# Side-chain swaps in a minibinder against a DUF1801 protein

The target is a bacterial DUF1801 domain-containing protein.

Target sequence: MQYEAKTVREYIDLLPEDRRPVIDRLRQIISANLPDGFEEQIAYGMISFSVPLSRYPAGYHAKKGEPLPFISLASQKNHVALYHMALYSEISSGVSPEGSTDGSSQGSTQGSPQGSILNWFSEEYQKRLLAKPDIGKSCIRFKNISSIPYDLIGELCRMITVDEYISIYKKALEGSR

Starting binder: GLNPEEIMKILEEELRKIAPELSEEEFKEKLDEAGKNVYFVSAFKPMNREEAIKMIRELIIDVLAN

Folding the sequences together gives this model.
């Protein structure tokens, strides 16, 4: 769904009545749990939590002059979507992608990479909700708004600092040159 | 690699091919949702045109199913 909004407040006010409290609660959870340095805005028709240009002046390579997005939230017709730019990145104890848990690496993974944020989220989701999460391309879909795991989403939001995300992004761009 | 404008043009063309039966309103809704997914998927991967079309077709099928 495309909502013509320039502020987060305007975006929420345009939502269907049943979606407003869900999106507002999700944005509050994300805002409260993200490390310092991310800023909330409207970008690409979504509530976006991004690295401000004052912190990373190069911005998002795919949108000239725009802040680098990290997590975005969209109310779609049939689900709520949570986009996460680093979903396939590895978890580490220093929150660096190269530092995973001690001695944890075993064989190859099927689907999501072993030790990825997505793999961790999927495992925790299954433990807590006894169901598989609905994973799209670069997003997590929530079709049943009464079963959204707000605490787990808060944990997801705490995993990567703004400086670690910038480092992940810059390394990925170097590999794509 | 393809720029974002080129990827969005391919997305629109492929959606028209895969789901020609959509109303104008439905088409705009699905194009918007697919565009958000492409926006995030393409951020970290260089893609030639053939790779982009394959990724876009898989994404469209996923979006149409959900």
């Amino acid at each position: 769904m495309q909502y013509e909004a320039k502020t987060v407040r305007e975006y929420i006010d345009l939502l269907p009545e049943d979606r407003r409290p869900v999106i507002d609660r999700l944005r509050q959870i994300i805002s409260a749990n993200l490390p310092d340095g991310f800023e909330e805005q409207i970008a690409y028709g979504m509530i976006s939590f991004s690295v401000p240009l004052s912190r990373y002046p190069a911005g998002y390579h795919a949108k000239k002059g725009e802040p680098l997005p990290f997590i975005s939230l969209a109310s779609q017709k049939n689900h709520v979507a949570l986009y996460h730019m680093a979903l396939y990145s590895e978890i580490s104890s220093g929150v660096s992608p190269e530092g995973s848990t001690d001695g944890s690496s075993q064989g190859s993974t099927q689907g999501s990479p072993q030790g990825s944020i997505l793999n961790w989220f999927s495992e925790e989701y299954q433990k807590r909700l006894l169901a598989k999460p609905d994973i799209g391309k670069s997003c997590i879909r929530f079709k049943n708004i009464s079963s959204i795991p707000y605490d787990l989403i808060g944990e997801l939001c705490r995993m990567i600092t703004v400086d670690e995300y910038i480092s992940i992004y810059k390394k990925a761009l170097e590999g794509s040159r | 690699g393809l720029n974002p404008e080129e990827i969005m043009k391919i997305l629109e063309e492929e959606l028209r091919k895969i789901a020609p039966e959509l109303s104008e309103e439905e088409f705009k809704e699905k194009l918007d949702e697919a565009g958000k997914n492409v926006y995030f998927v393409s951020a970290f991967k260089p893609m030639n045109r053939e790779e982009a079309i394959k990724m876009i077709r898989e994404l469209i099928i996923d979006v149409l199913a959900n």

All structures are computed, as is every verdict on whether a swap helps, harms or preserves binding; nothing is measured.

## D62Q

Q: Binder D62, in helix 3, forms a salt bridge with target R141. How does neutral glutamine fare there?

A: The swap is predicted to be damaging. Q62 rests against target K137, and the lost charge pairing is a likely cost. The starting binder remains the working design.

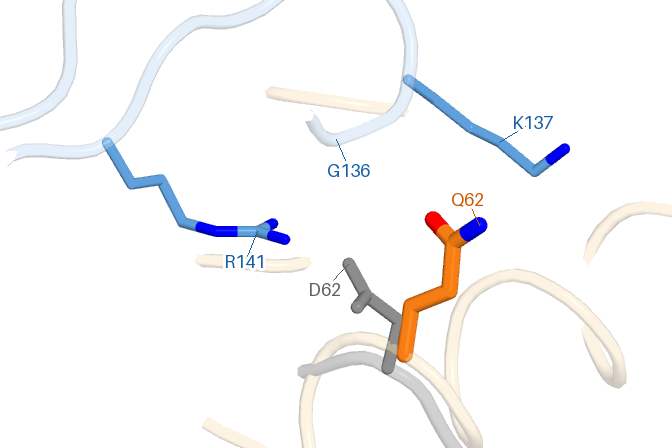
D62Q, with the old side chain gray, the new one orange, and target G136, K137 and R141 blue. Only one of the repeated predictions is pictured each time, with dashes for its possible hydrogen bonds; only those that persist from model to model count as bonds in the text.

## Y39D+L59H

Q: Binder Y39, in helix 2, contacts target Y44, Y60 and K63, while L59, in helix 3, meets target K137. What if they become aspartate and histidine?

A: This candidate is less likely to bind, by the model, and is dropped. D39 keeps only a backbone hydrogen bond to target Y60; H59 retains K137 and hydrogen-bonds to target S138. Lost aromatic packing may be responsible, but neither swap is tested alone.

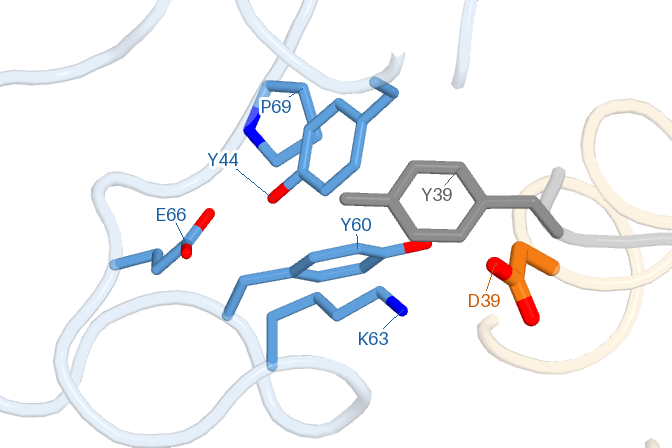
Y39D among target Y44, Y60, K63, E66 and P69.

## N37L+D62Q

Q: Binder N37, in helix 2, hydrogen-bonds to target Y83, and D62 pairs with target R141. What do leucine and glutamine do together?

A: The pair is predicted to be tolerated, though it is not kept. L37 lies against target Y83 and C139, while Q62 hardly reaches R141. Since D62Q alone fares worse, leucine's packing may offset the missing salt bridge.

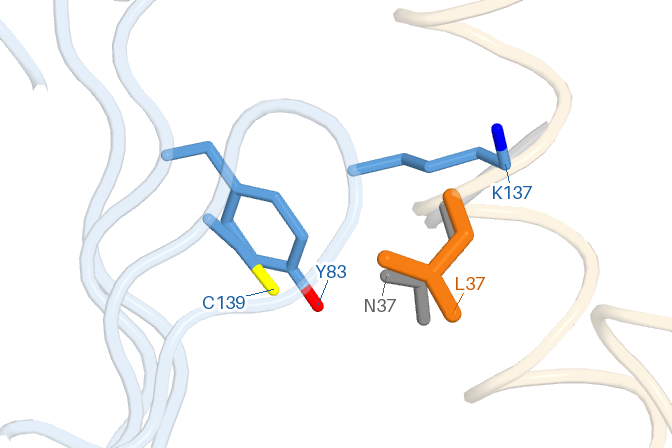
N37L beside target Y83, K137 and C139.

## V41P+E58P

Q: Binder V41, in helix 2, leans on target K137, which E58, in helix 3, only grazes. What follows when both become proline?

A: The result is computed to be unfavorable, and both swaps are discarded. P41 just brushes target S138, and P58 stays marginal. Proline lacks the amide hydrogen a helix needs, so either swap could strain the fold.

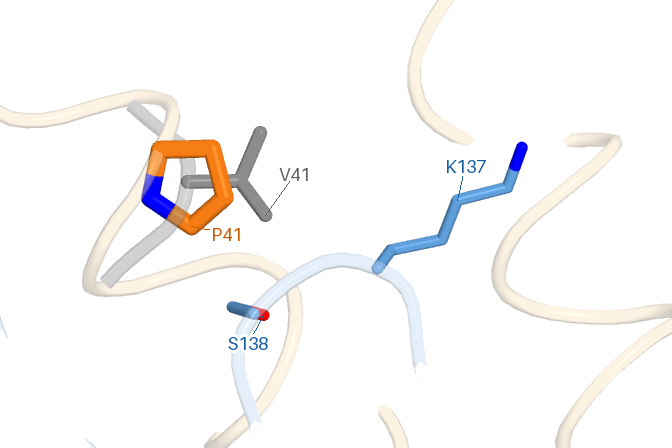
V41P near target K137 and S138.

## K36G+N66T

Q: Binder K36, in helix 2, lies across target Y44, M46, A74 and Y83. The terminal N66 contacts target R141 and hydrogen-bonds to K143. How do glycine and threonine compare?

A: The model makes binding less likely, so the working design stands. G36 scarcely meets target M46, and T66 retains only R141. Lost packing, glycine's flexibility or the missing hydrogen bond could each contribute.

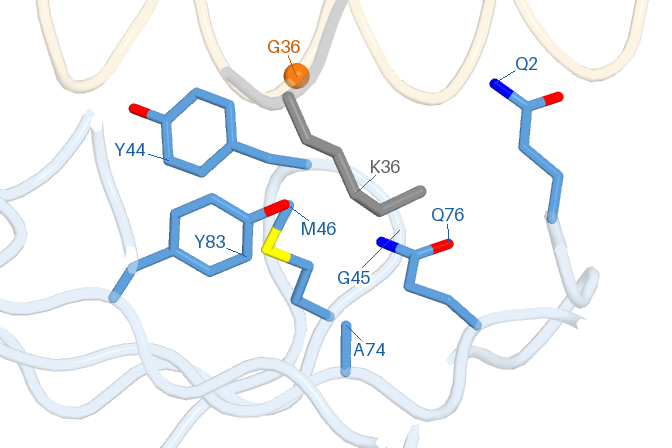
K36G with target Y44, M46, A74 and Y83.

## F44A

Q: Binder F44 ends helix 2 against target M85, Y169 and A172. What happens when alanine replaces it?

A: Removing the ring is predicted to be tolerated, but the working design keeps F44. A44 gives up that packing and makes a backbone hydrogen bond to target S176. The ring seems to contribute less than its contacts suggest.

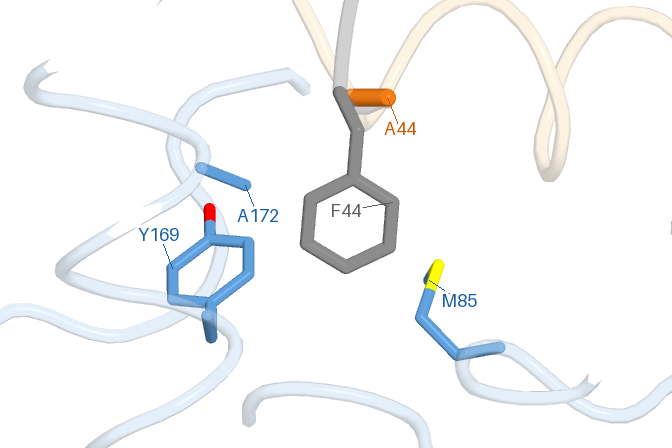
F44A facing target M85, Y169 and A172.

## D32I

Q: Binder D32, in helix 2, hydrogen-bonds to the backbone of target M1 and touches Q2. How does isoleucine fare?

A: It is computed to be unfavorable and is set aside. I32 keeps Q2 but loses the bond. A branched hydrophobic group may sit poorly beside the target's polar amino terminus.

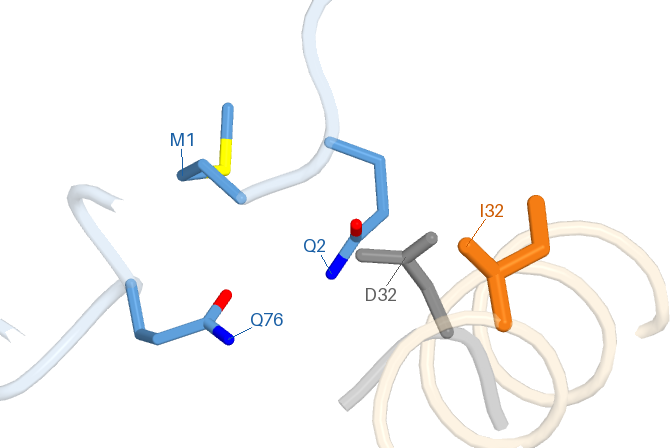
D32I near target M1, Q2 and Q76.

## A43Y

Q: Binder A43, in helix 2, sits against target Y60 and M85. What does a much larger tyrosine do?

A: Predicted binding is about unchanged, and alanine stays. Y43 reaches target A172 instead, while binder V41 loses target K137 and binder F44 loses target M85. Gains and losses may cancel.

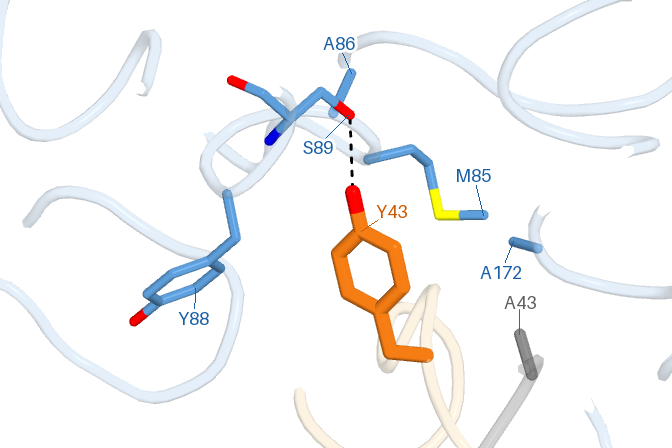
A43Y near target M85, Y88 and A172, with the old binder overlaid on the new pose.

## E33L

Q: Binder E33, in helix 2, touches target Q76 and hydrogen-bonds to H79. What is the effect of leucine?

A: Leucine is predicted to be damaging and is not adopted. It contacts both target residues but cannot make the side-chain hydrogen bond, suggesting that this patch prefers a polar partner.

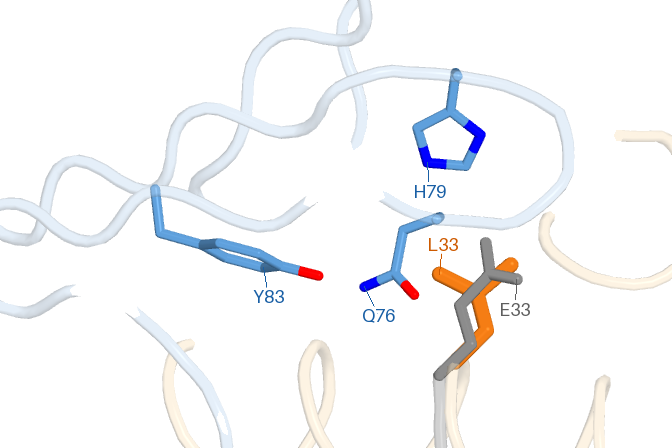
E33L beside target Q76, H79 and Y83.

## F40M

Q: Binder F40, in helix 2, nestles among target M46, S72, Y83 and M85. How does methionine compare?

A: The swap is computed to be favorable and enters the working design. M40 keeps those neighbors and adds target P69. A flexible hydrophobic chain probably follows this pocket's shape better than a rigid ring.

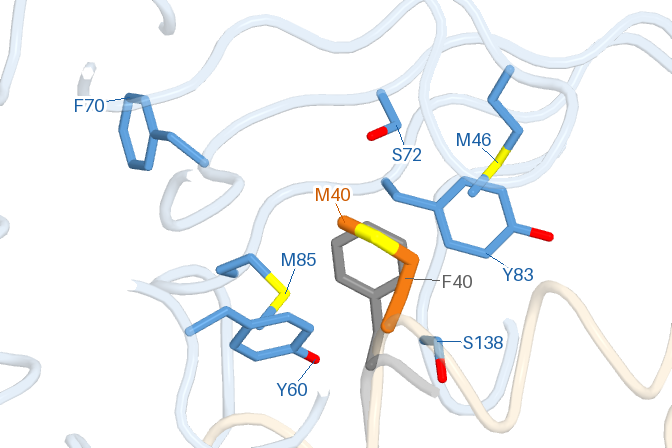
F40M among target M46, S72, Y83 and M85.

## A43L

Q: Binder A43 now touches target Y60 and M85, with backbone hydrogen bonds to Y60 and H61. What if it becomes leucine?

A: The change is computed to be neutral and is left out. L43 holds only the bond to target H61. The contacts do not explain why these losses cost so little.

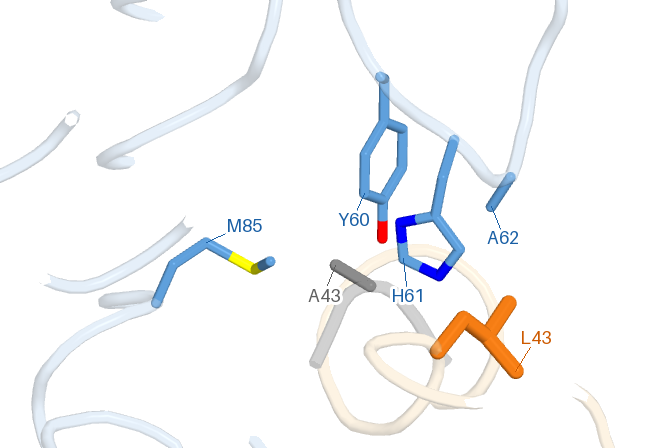
A43L with target Y60, H61, A62 and M85.

## F44A+L59I

Q: Binder F44 still meets target M85, Y169 and A172, and L59 meets target K137. How do alanine and isoleucine fare together?

A: This candidate is predicted to be advantageous and becomes the working design. A44 only skims the target, and I59 keeps K137. In the binder's loop, K45 gains target A172 and P46 gains target L173, suggesting that the loop settles closer. F44A alone was neutral before F40M, so neither swap can take sole credit.

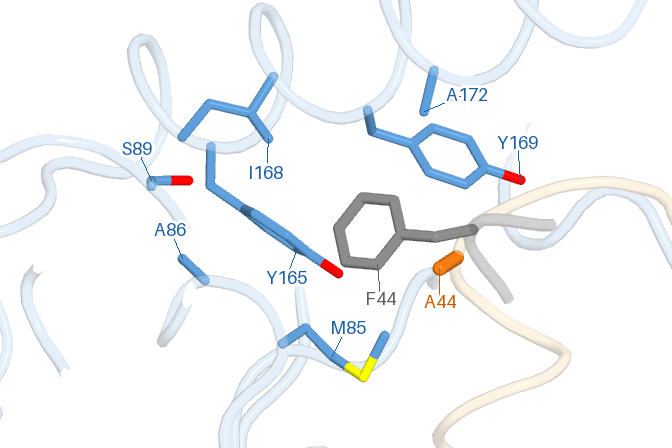
F44A near target M85, Y165, Y169 and A172.

## P4I

Q: Binder P4, early in helix 1, touches target A62. What does isoleucine change?

A: By the model, the candidate is more likely to bind, and the swap is carried forward. I4 contacts target A62 and K63, and its backbone hydrogen-bonds to that of A62. Replacing proline frees an amide hydrogen, which plausibly permits this bond.

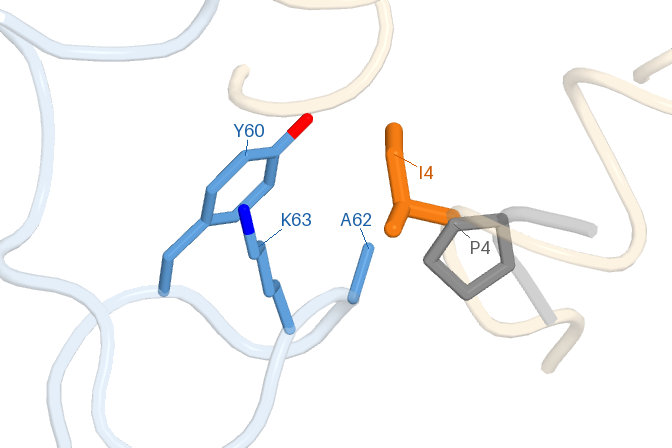
P4I beside target Y60, A62 and K63.

## A43L+N66W

Q: Binder A43 now rests on target Y60 and P69, while N66 touches target R141 and hydrogen-bonds to K143. What comes of leucine and tryptophan?

A: Together they are computed to be unfavorable, and neither is kept. L43 merely grazes target M85 and Y169; W66 lies against K143 without the bond. The earlier tolerance of A43L casts suspicion on tryptophan, but the working design has since changed.

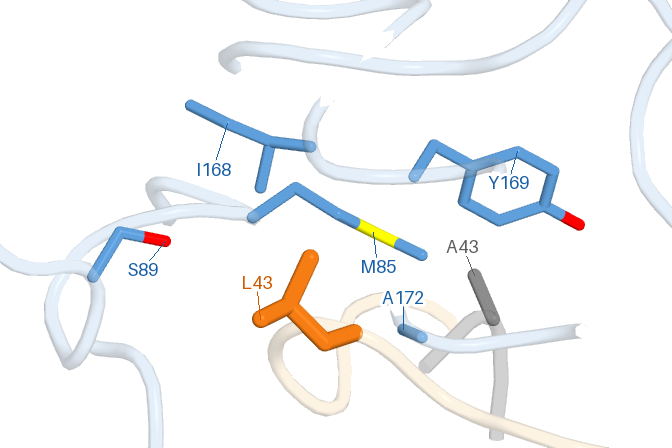
A43L near target M85, Y169 and A172, with the old binder overlaid on the new pose.

## D32S

Q: Binder D32 hydrogen-bonds to the backbone of target M1. How does serine do in its place?

A: Serine is predicted to be tolerated, though aspartate stays. S32 makes no lasting target contact. The bond therefore looks dispensable here, and isoleucine's earlier cost may reflect its bulk or hydrophobicity.

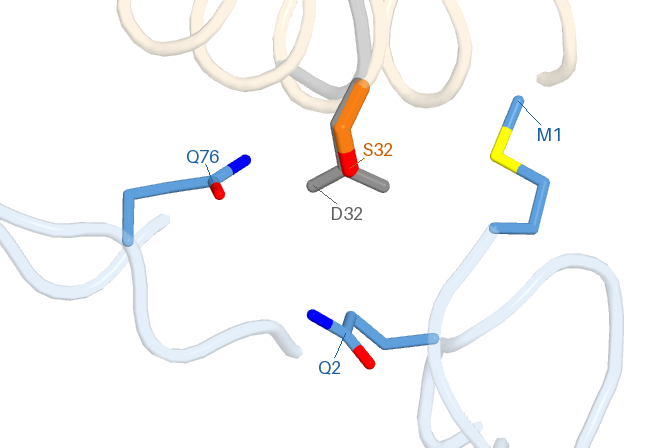
D32S near target M1, Q2 and Q76.

## E33K

Q: Binder E33 now contacts only target Q76. What happens when lysine reverses its charge?

A: Modelled binding stays about level, and the working design is unchanged. K33 keeps Q76, although binder E29 loses its salt bridge to target K77. Given leucine's result on the starting binder, polarity may matter more than the sign of the charge.

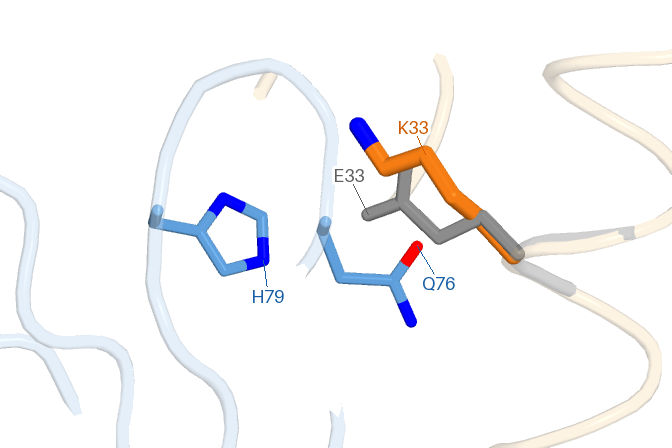
E33K beside target Q76 and H79.

## F40M+F44A+L59I+P4I

The best design overall combines these swaps and is predicted to be far more favorable than the start, with a confidently modelled interface.

Final binder: GLNIEEIMKILEEELRKIAPELSEEEFKEKLDEAGKNVYMVSAAKPMNREEAIKMIREIIIDVLAN

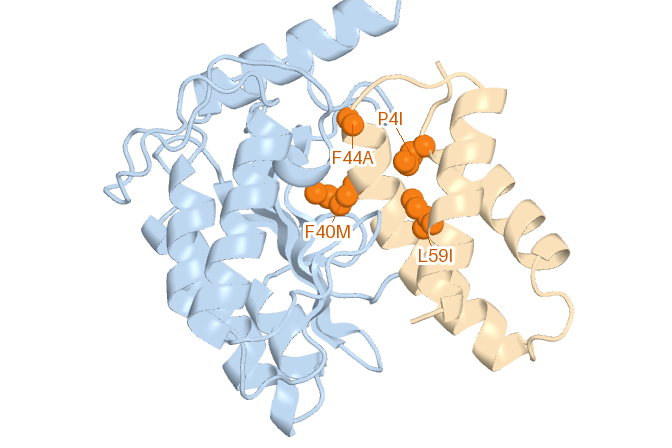
The final complex, with the target pale blue, the binder pale orange and the swapped side chains as orange spheres.

## What this target wants from a binder

The predictions favor an interface built on binder helix 2. At its center, a flexible hydrophobic M40 fills the pocket lined by target M46, P69, I71, S72, Y83 and M85. Alongside it, aromatic Y39 meets target Y44 and Y60, and long K36 meets target Y44 and M46, though the evidence for keeping these two comes from paired swaps.

Around the edges, the model favors isoleucine at binder position 4, with its backbone free to bond to target A62, and an acid at 62 facing target R141. Alanine at 44 is favored together with isoleucine at 59. Alanine suffices at 43, and asparagine at 66 supplies a hydrogen bond to target K143.

The predictions argue for polar residues at binder positions 32 and 33, and against hydrophobic ones. They also disfavor the helical prolines of V41P+E58P and the bulky combination A43L+N66W.